# Reshaping a nanobody against a hemerythrin domain

The binder covers a mostly helical surface on a hemerythrin domain-containing protein from Bacillota. Hydrophobic side chains lie there among glutamates, glutamines and basic residues.

Target sequence: MGNLDMLKKQHEEVLALIKTIRGMVAEHPEEKSKEIAFHINALSGKLKMHLMSEDQFLYPSLMQSRSQTIRNTAQTFNREMGNLAQLFHSFAQQYNTPSKIIQNKHQFIAESQKIFRLIEERTKNEDTKLYPLITAK

Starting nanobody (VHH) sequence: QVQLQESGGGLVQPGGSLRLSCAASGDTSNLIDMGWYRQSPGKQRELVATIDVLGLADHVYSVKGRFTISRENAKNAWYLQMNSLKPEDTGVYYCHAYALLNRQSWGQGTQVTVSS

In silico complex, binder last:
């Protein structure tokens, strides 16, 4: 599947954006709130397209695979991780402007760490457990 | 609003095992992680273990290797398997849920007593 290389590259881009946001949050979240909001919005756009591509096209295709191992893995991943797009959307709506970040600084710091960990966990699970099954044919 | 109910506490000998259960009801749509805390007599409530909605668990050092948190998505439940129990593990155990917008819920607590 030629698109799998693109999906892996998108994982790297998503993780790089997360690393950038974490750095700003760790240093000066109030002073950097404009830059943080800008990068949250950039992450939102990239993650939305990536997760929609996986959830609406990749996973349904894998759940029709002739391989039982691929079907079962995709079904498990879709059931366990399929709500991440909606959860991130809720997070981004709450913290996508400088004023929302400043007014809710401690909540933003805590929740951004939790949401970023979920994104990292999904990308790691896909890169190490799902994608190798597809390419190992 | 998430409502939490613990069960499974009791009296056990050192080296024994207990399994705590937490059942969640109400609006669970924005849950991010769940966990167990404990409060020993005369001490503050402390974290024991967490598990997120994708199943990634984390345990504090003092219980690592002895306690295992797990979850069952279909039942909106999570569990704490406690093995090799020590008298230091005695306390009230509370289940906890965190949802977006700092919405936290606590159970009423279940007593665990480890004594010879």
């Amino acid at each position: 599947m030629g698109n799998l290389d693109m999906l892996k590259k998108q994982h790297e881009e998503v993780l790089a954006l997360i690393k950038t946001i974490r750095g700003m949050v760790a240093e000066h979240p109030e002073e950097k709130s404009k830059e943080i909001a800008f990068h949250i919005n950039a992450l939102s756009g990239k993650l939305k397209m990536h997760l929609m591509s996986e959830d609406q096209f990749l996973y349904p295709s894998l759940m029709q695979s002739r391989s039982q191992t691929i079907r079962n893995t995709a079904q498990t991943f879709n059931r366990e991780m399929g709500n991440l797009a909606q959860l991130f959307h809720s997070f981004a709506q709450q913290y996508n402007t400088p004023s929302k970040i400043i007014q809710n600084k401690h909540q933003f710091i805590a929740e951004s760490q939790k949401i970023f960990r979920l994104i990292e966990e999904r990308t790691k699970n896909e890169d190490t457990k799902l994608y190798p099954l597809i390419t190992a044919k | 609003q998430v409502q939490l109910q613990e069960s499974g506490g009791g009296l056990v000998q050192p080296g024994g095992s207990l399994r705590l259960s937490c059942a969640a009801s109400g609006d669970t749509s924005n849950l991010i992680d769940m966990g167990w805390y404990r409060q020993s007599p005369g001490k503050q409530r402390e974290l024991v273990a967490t598990i997120d909605v994708l199943g990634l668990a984390d345990h504090v050092y003092s219980v690592k290797g002895r306690f295992t948190i797990s979850r069952e998505n279909a039942k909106n439940a999570w569990y704490l398997q406690m093995n090799s129990l020590k008298p230091e593990d005695t306390g009230v155990y509370y289940c906890h849920a965190y949802a977006l917008l700092n919405r936290q819920s606590w159970g009423q607590g279940t007593q665990v007593t480890v004594s010879s």

Residues are numbered sequentially along each chain, not by an antibody scheme. All structures, and whether each swap helps or harms binding, are computed predictions that no measurement has checked.

## G55R+Y98Q

Problem: What happens when CDR2 gains an arginine and a CDR3 tyrosine becomes glutamine?

Solution: The mutant scores below the starting design, which stays. Gly55 only grazes target Glu121, whereas Arg55 meets target Glu80 but sits near the positive Arg79. Tyr98 hydrogen-bonds to target Glu111 and lies against it and Lys114, while Gln98 merely brushes Lys114. Either swap could be responsible.

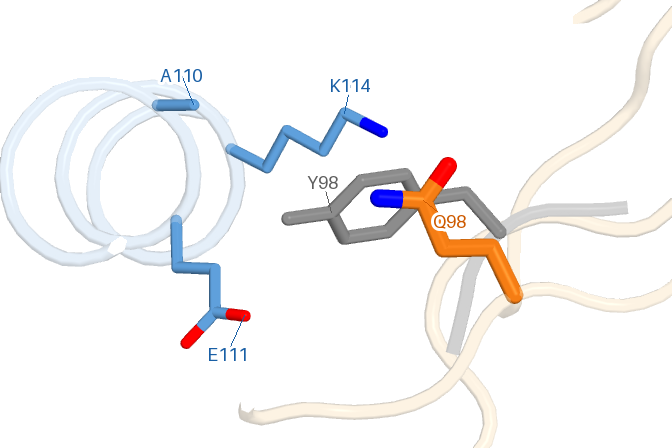
Y98Q beside target Glu111 and Lys114, with the old side chain gray, the new one orange and target residues blue. Here and below, any dashes link polar atoms that lie close in one sampled model; the text follows the consensus of the predictions, so the two can differ.

## L56D

Problem: How does aspartate fare in place of Leu56 in CDR2?

Solution: The modelled interface deteriorates sharply. Leu56 rests against target Arg117 and Glu121, and its backbone hydrogen-bonds to the latter. The mutant cannot be placed reliably, perhaps because its carboxylate repels Glu121.

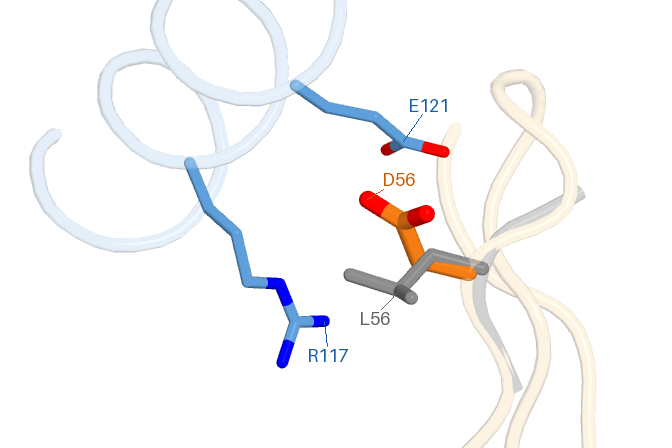
L56D laid onto the earlier pose, near target Arg117 and Glu121.

## L54E

Problem: What does glutamate do at CDR2 position 54?

Solution: It scores far below the starting design. Leu54 nestles against target Met81, Leu118 and Glu121, and no trustworthy arrangement emerges after the swap. A negative charge probably suits this partly greasy, partly acidic spot poorly.

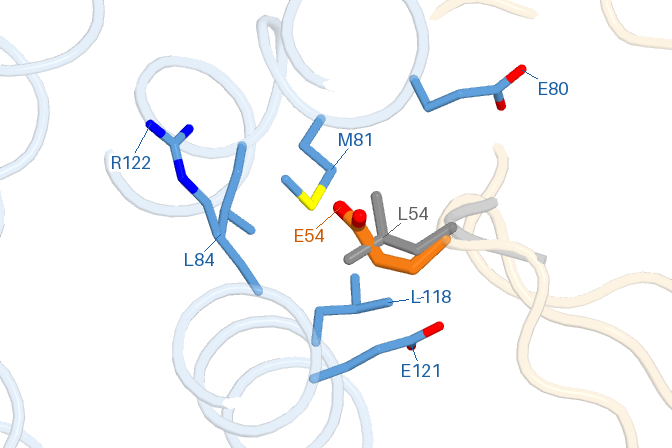
L54E overlaid on the earlier pose, with target Met81, Leu118 and Glu121.

## L101R

Problem: What follows when Leu101 in CDR3 becomes arginine?

Solution: The modelled interface improves, making this the best design so far. Both residues touch target Gln94 and hydrogen-bond through the backbone to target Glu111. Arginine adds a hydrogen bond to Gln94, a plausible source of the gain.

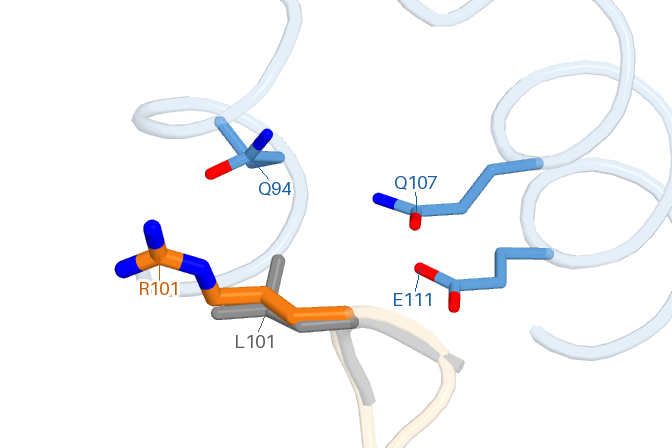
L101R with target Gln94, Gln107 and Glu111.

## I32M+L56K

Problem: How do methionine in CDR1 and lysine in CDR2 perform together?

Solution: The pair scores above the best design so far and is carried forward with Arg101. Ile32 contacts target Lys114 alone, while the longer, flexible Met32 also reaches Leu87, Glu111 and Ile115. Leu56 by now only skims target Arg117. Lys56 lies against target Glu121, though close to the positive charge of Arg117.

Elsewhere, binder Leu54 loses target Met81, and binder Leu100 loses target Leu87 and Ile115. Neither swap can be credited alone.

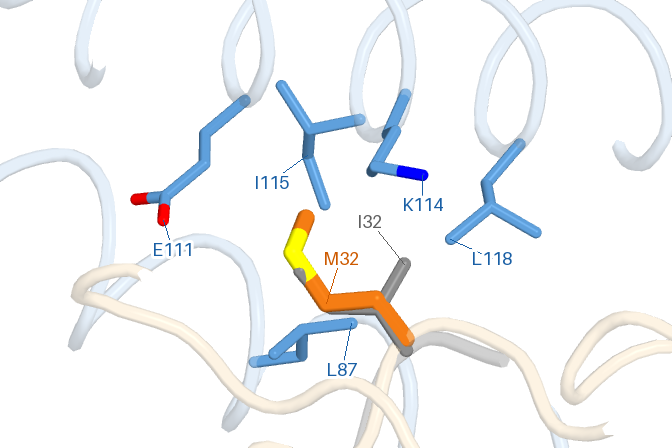
I32M among target Leu87, Glu111, Lys114 and Ile115.

## L54I

Problem: Does it matter if Leu54 in CDR2 becomes its isomer, isoleucine?

Solution: The mutant falls far below the best design so far. Leucine touches target Leu118, Glu121 and Arg122, and isoleucine keeps only the first two. Branching nearer the backbone may spoil the fit, although the lost contact hardly explains so large a drop.

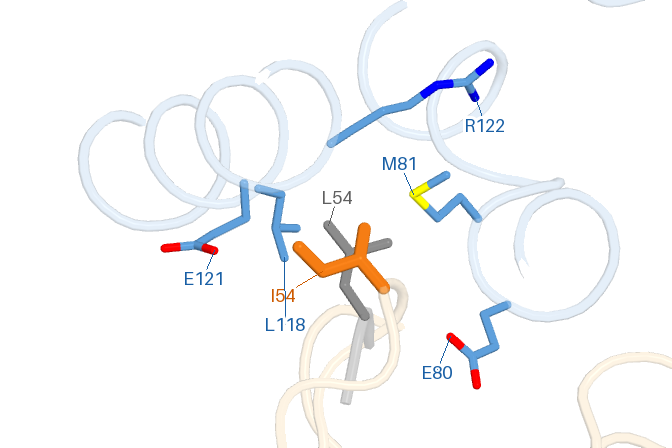
L54I beside target Leu118, Glu121 and Arg122.

## G55P

Problem: What is the effect of proline in place of Gly55 in CDR2?

Solution: The modelled interface deteriorates. Glycine's faint contact with target Glu121 gives way to proline resting on Glu80. Meanwhile binder Asn30 loses its hydrogen bond to target Ser90, and binder Met32 and Leu54 part from target Leu87 and Glu121, respectively. Proline's rigid backbone may shift how the nanobody sits.

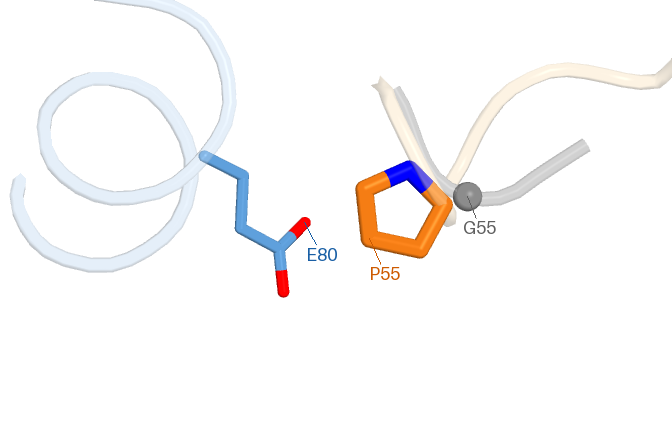
G55P next to target Glu80.

## L100S

Problem: How does the design respond to serine at CDR3 position 100?

Solution: It scores far below the best design so far. Leu100 sits against target Ser90, Phe91 and Glu111, but the mutant's position on the target is uncertain. Small, polar serine probably cannot replace leucine's hydrophobic cover over the aromatic ring.

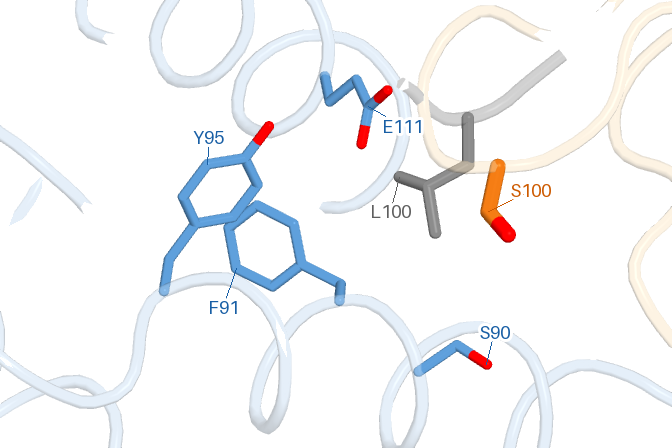
L100S superimposed on the earlier pose, with target Ser90, Phe91 and Glu111.

## D52K

Problem: What comes of reversing the charge of Asp52 in CDR2?

Solution: The modelled interface deteriorates greatly. Asp52 touches target Leu118 and lies near the similarly charged Glu121, so lysine looks attractive, yet it yields no dependable pose. Its length, or repulsion from nearby target Arg117, may be the obstacle.

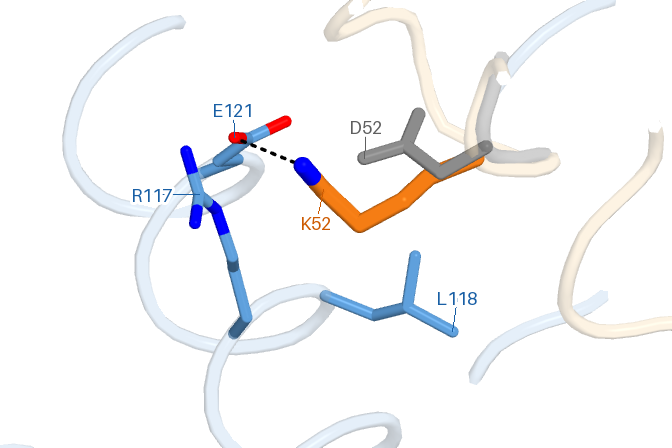
D52K laid onto the earlier pose, near target Arg117, Leu118 and Glu121.

## R101G

Problem: What happens when glycine replaces Arg101 in CDR3?

Solution: The modelled interface improves, and this mutant, retaining Met32 and Lys56, becomes the best design so far. The backbone hydrogen bond to target Glu111 survives. The contact with target Gln94, no longer a hydrogen bond by this stage, disappears, and binder Met32 stops touching Glu111. These losses do not explain the gain, though glycine may let the loop settle more comfortably.

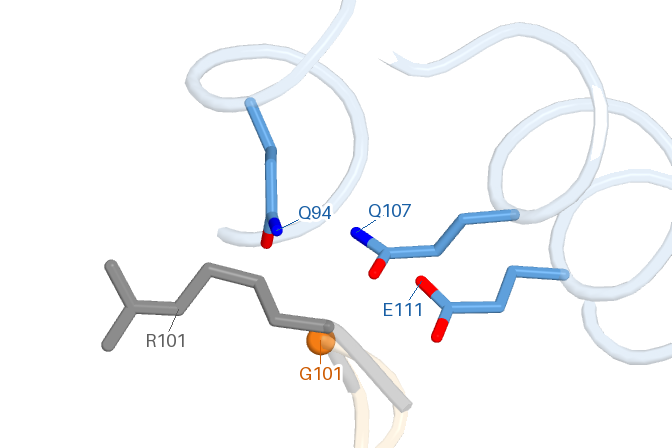
R101G with target Gln94, Gln107 and Glu111.

## G101K+N102Y

Problem: How do lysine and tyrosine fare side by side in CDR3?

Solution: Together they score far below the best design so far. Lys101 adds contact with target Gln94, Tyr102 touches target Gln107 as asparagine does, and both backbone hydrogen bonds to target Glu111 persist. Binder Leu100 even gains target Leu87. The contacts leave the drop unexplained, and neither swap can be singled out.

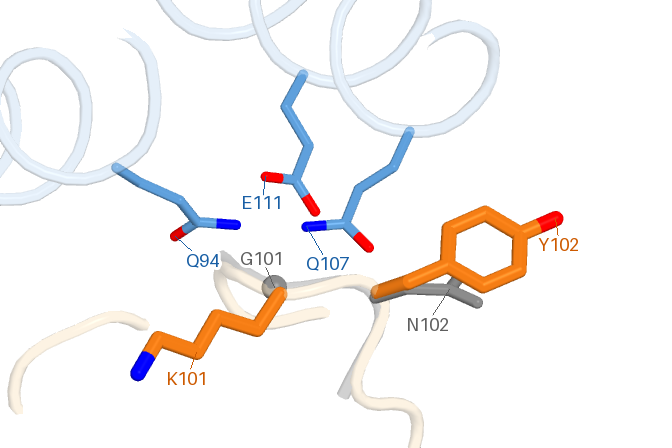
G101K+N102Y beside target Gln94, Gln107 and Glu111.

## D52G

Problem: What does glycine do in place of Asp52 in CDR2?

Solution: A large deterioration of the modelled interface follows. The negative charge near target Glu121 is gone, but so is the contact with Leu118, and glycine finds no lasting partner. Binder Leu54 and Leu100 gain target Met81 and Gln94, respectively, while binder Asn30 and Lys56 lose target Leu87 and Glu121. Taken with D52K, this suggests that aspartate helps position the loop despite its acidic neighbour.

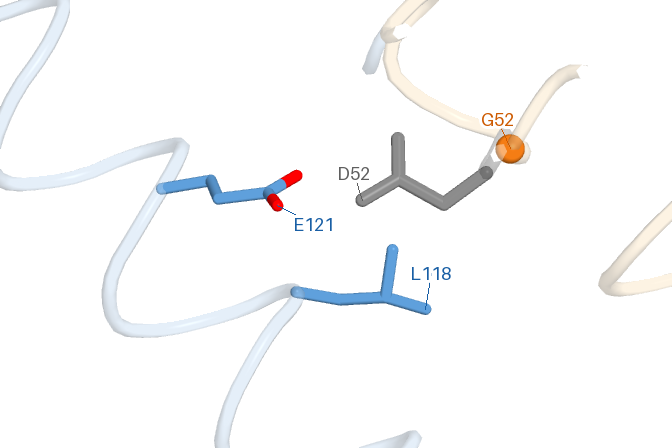
D52G near target Leu118 and Glu121.

## L100I

Problem: How does isoleucine compare with leucine at CDR3 position 100?

Solution: It scores below the best design so far. Ile100 keeps target Ser90 and Phe91 and trades Glu111 for Leu87 and Gln94.

The rest of the binder shifts too. Met32 regains target Glu111, Asp52 forms a salt bridge with target Arg117, and Lys56 leaves target Glu121 while coming near that positive arginine. Binder Asn30 and Tyr98 lose target Leu87 and Lys114, respectively. The setback is smaller than with serine, suggesting that both hydrophobic bulk and shape count.

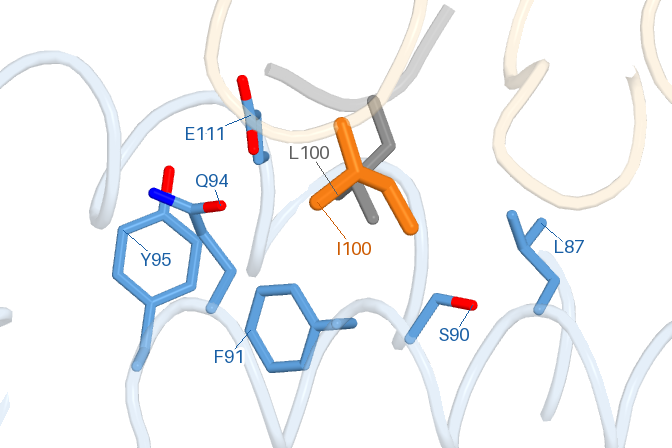
L100I among target Leu87, Ser90, Phe91 and Gln94.

## N30I

Problem: What follows when Asn30 in CDR1 becomes isoleucine?

Solution: The modelled interface deteriorates. Asparagine lies against target Leu87 and hydrogen-bonds to Ser90, whereas isoleucine scarcely reaches either. Its nonpolar side chain cannot make that bond, which probably contributes.

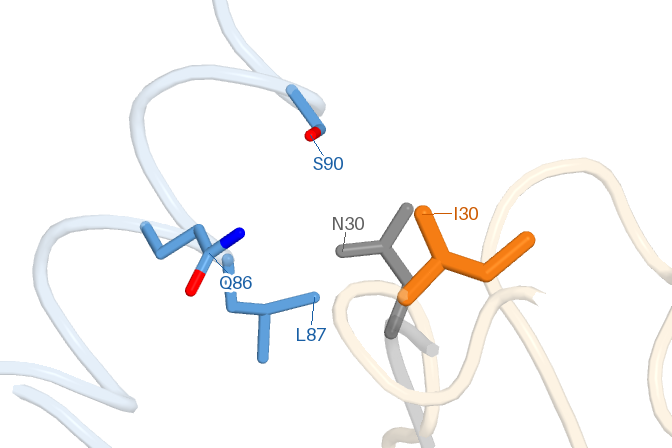
N30I with target Gln86, Leu87 and Ser90.

## D33E+L54I

Problem: What results from a longer acid in CDR1 combined with isoleucine in CDR2?

Solution: This mutant scores below the best design so far. Glu33 preserves the salt bridge that Asp33 makes with target Lys114. Ile54 retains target Leu118, Glu121 and Arg122 but loses leucine's contact with Glu80. L54I is the likelier cause, given its earlier result alone. Since Arg122 stays in contact here, overall shape may matter more than any one partner.

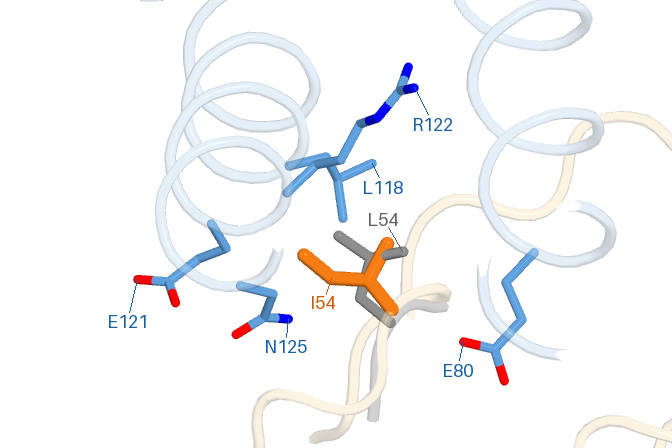
L54I beside target Glu80, Leu118, Glu121 and Arg122.

## G101Y

Problem: How does tyrosine perform in place of Gly101 in CDR3?

Solution: The modelled interface deteriorates. Tyr101 keeps the backbone bond to target Glu111, adds contacts with Ser90 and Gln94, and hydrogen-bonds to the Ser90 backbone. Binder Leu100 also gains target Leu87. The added contacts do not account for the decline, but losing glycine's flexibility might.

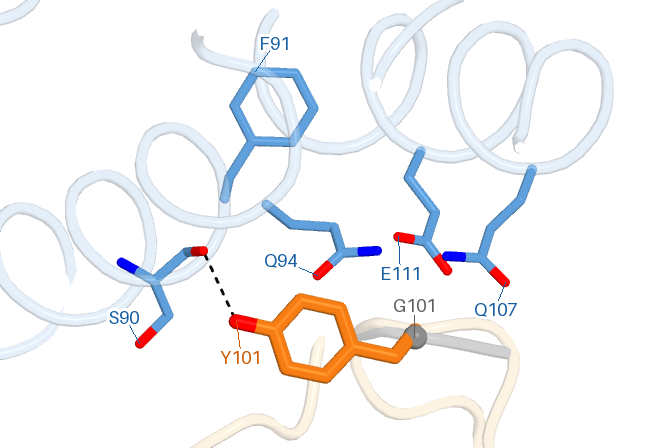
G101Y with target Ser90, Gln94 and Glu111.

## I32M+L56K+L101G

The best design overall comes from the R101G step. It carries I32M+L56K+L101G relative to the starting nanobody and scores far above it, with moderate confidence in the predicted interface.

Final sequence: QVQLQESGGGLVQPGGSLRLSCAASGDTSNLMDMGWYRQSPGKQRELVATIDVLGKADHVYSVKGRFTISRENAKNAWYLQMNSLKPEDTGVYYCHAYALGNRQSWGQGTQVTVSS

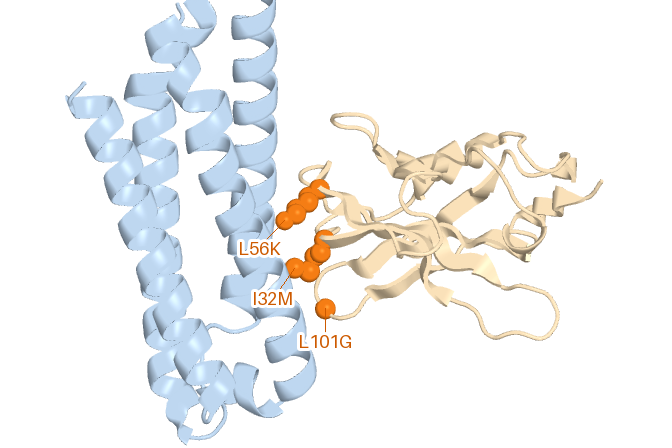
The whole final complex, with the target pale blue, the binder pale orange and side chains that differ from the start as orange spheres.

## What this target wants from a binder

The predictions favor leucine at two binder positions: 54, against target Leu118, Glu121 and Arg122, and 100, against target Ser90 and Phe91. Even isoleucine scores lower at both. Binder Asp52 and Val53 also cover target Leu118, and aspartate is preferred to lysine or glycine despite the nearby Glu121.

Polar contacts surround these anchors. Target Glu111 takes hydrogen bonds from binder Tyr98 and the backbone at 101 and 102, with glycine the best residue tried at 101. Binder Asn30 hydrogen-bonds to target Ser90, and binder Asp33 pairs with target Lys114. The binder's long, flexible Met32 and Lys56 are favored as a pair.

The models argue against acids at binder positions 54 and 56, proline at 55, isoleucine at 30 and serine at 100. They also warn against adding bulk at 101 and 102 simply to gain contacts, since touching more of this surface does not reliably improve predicted binding.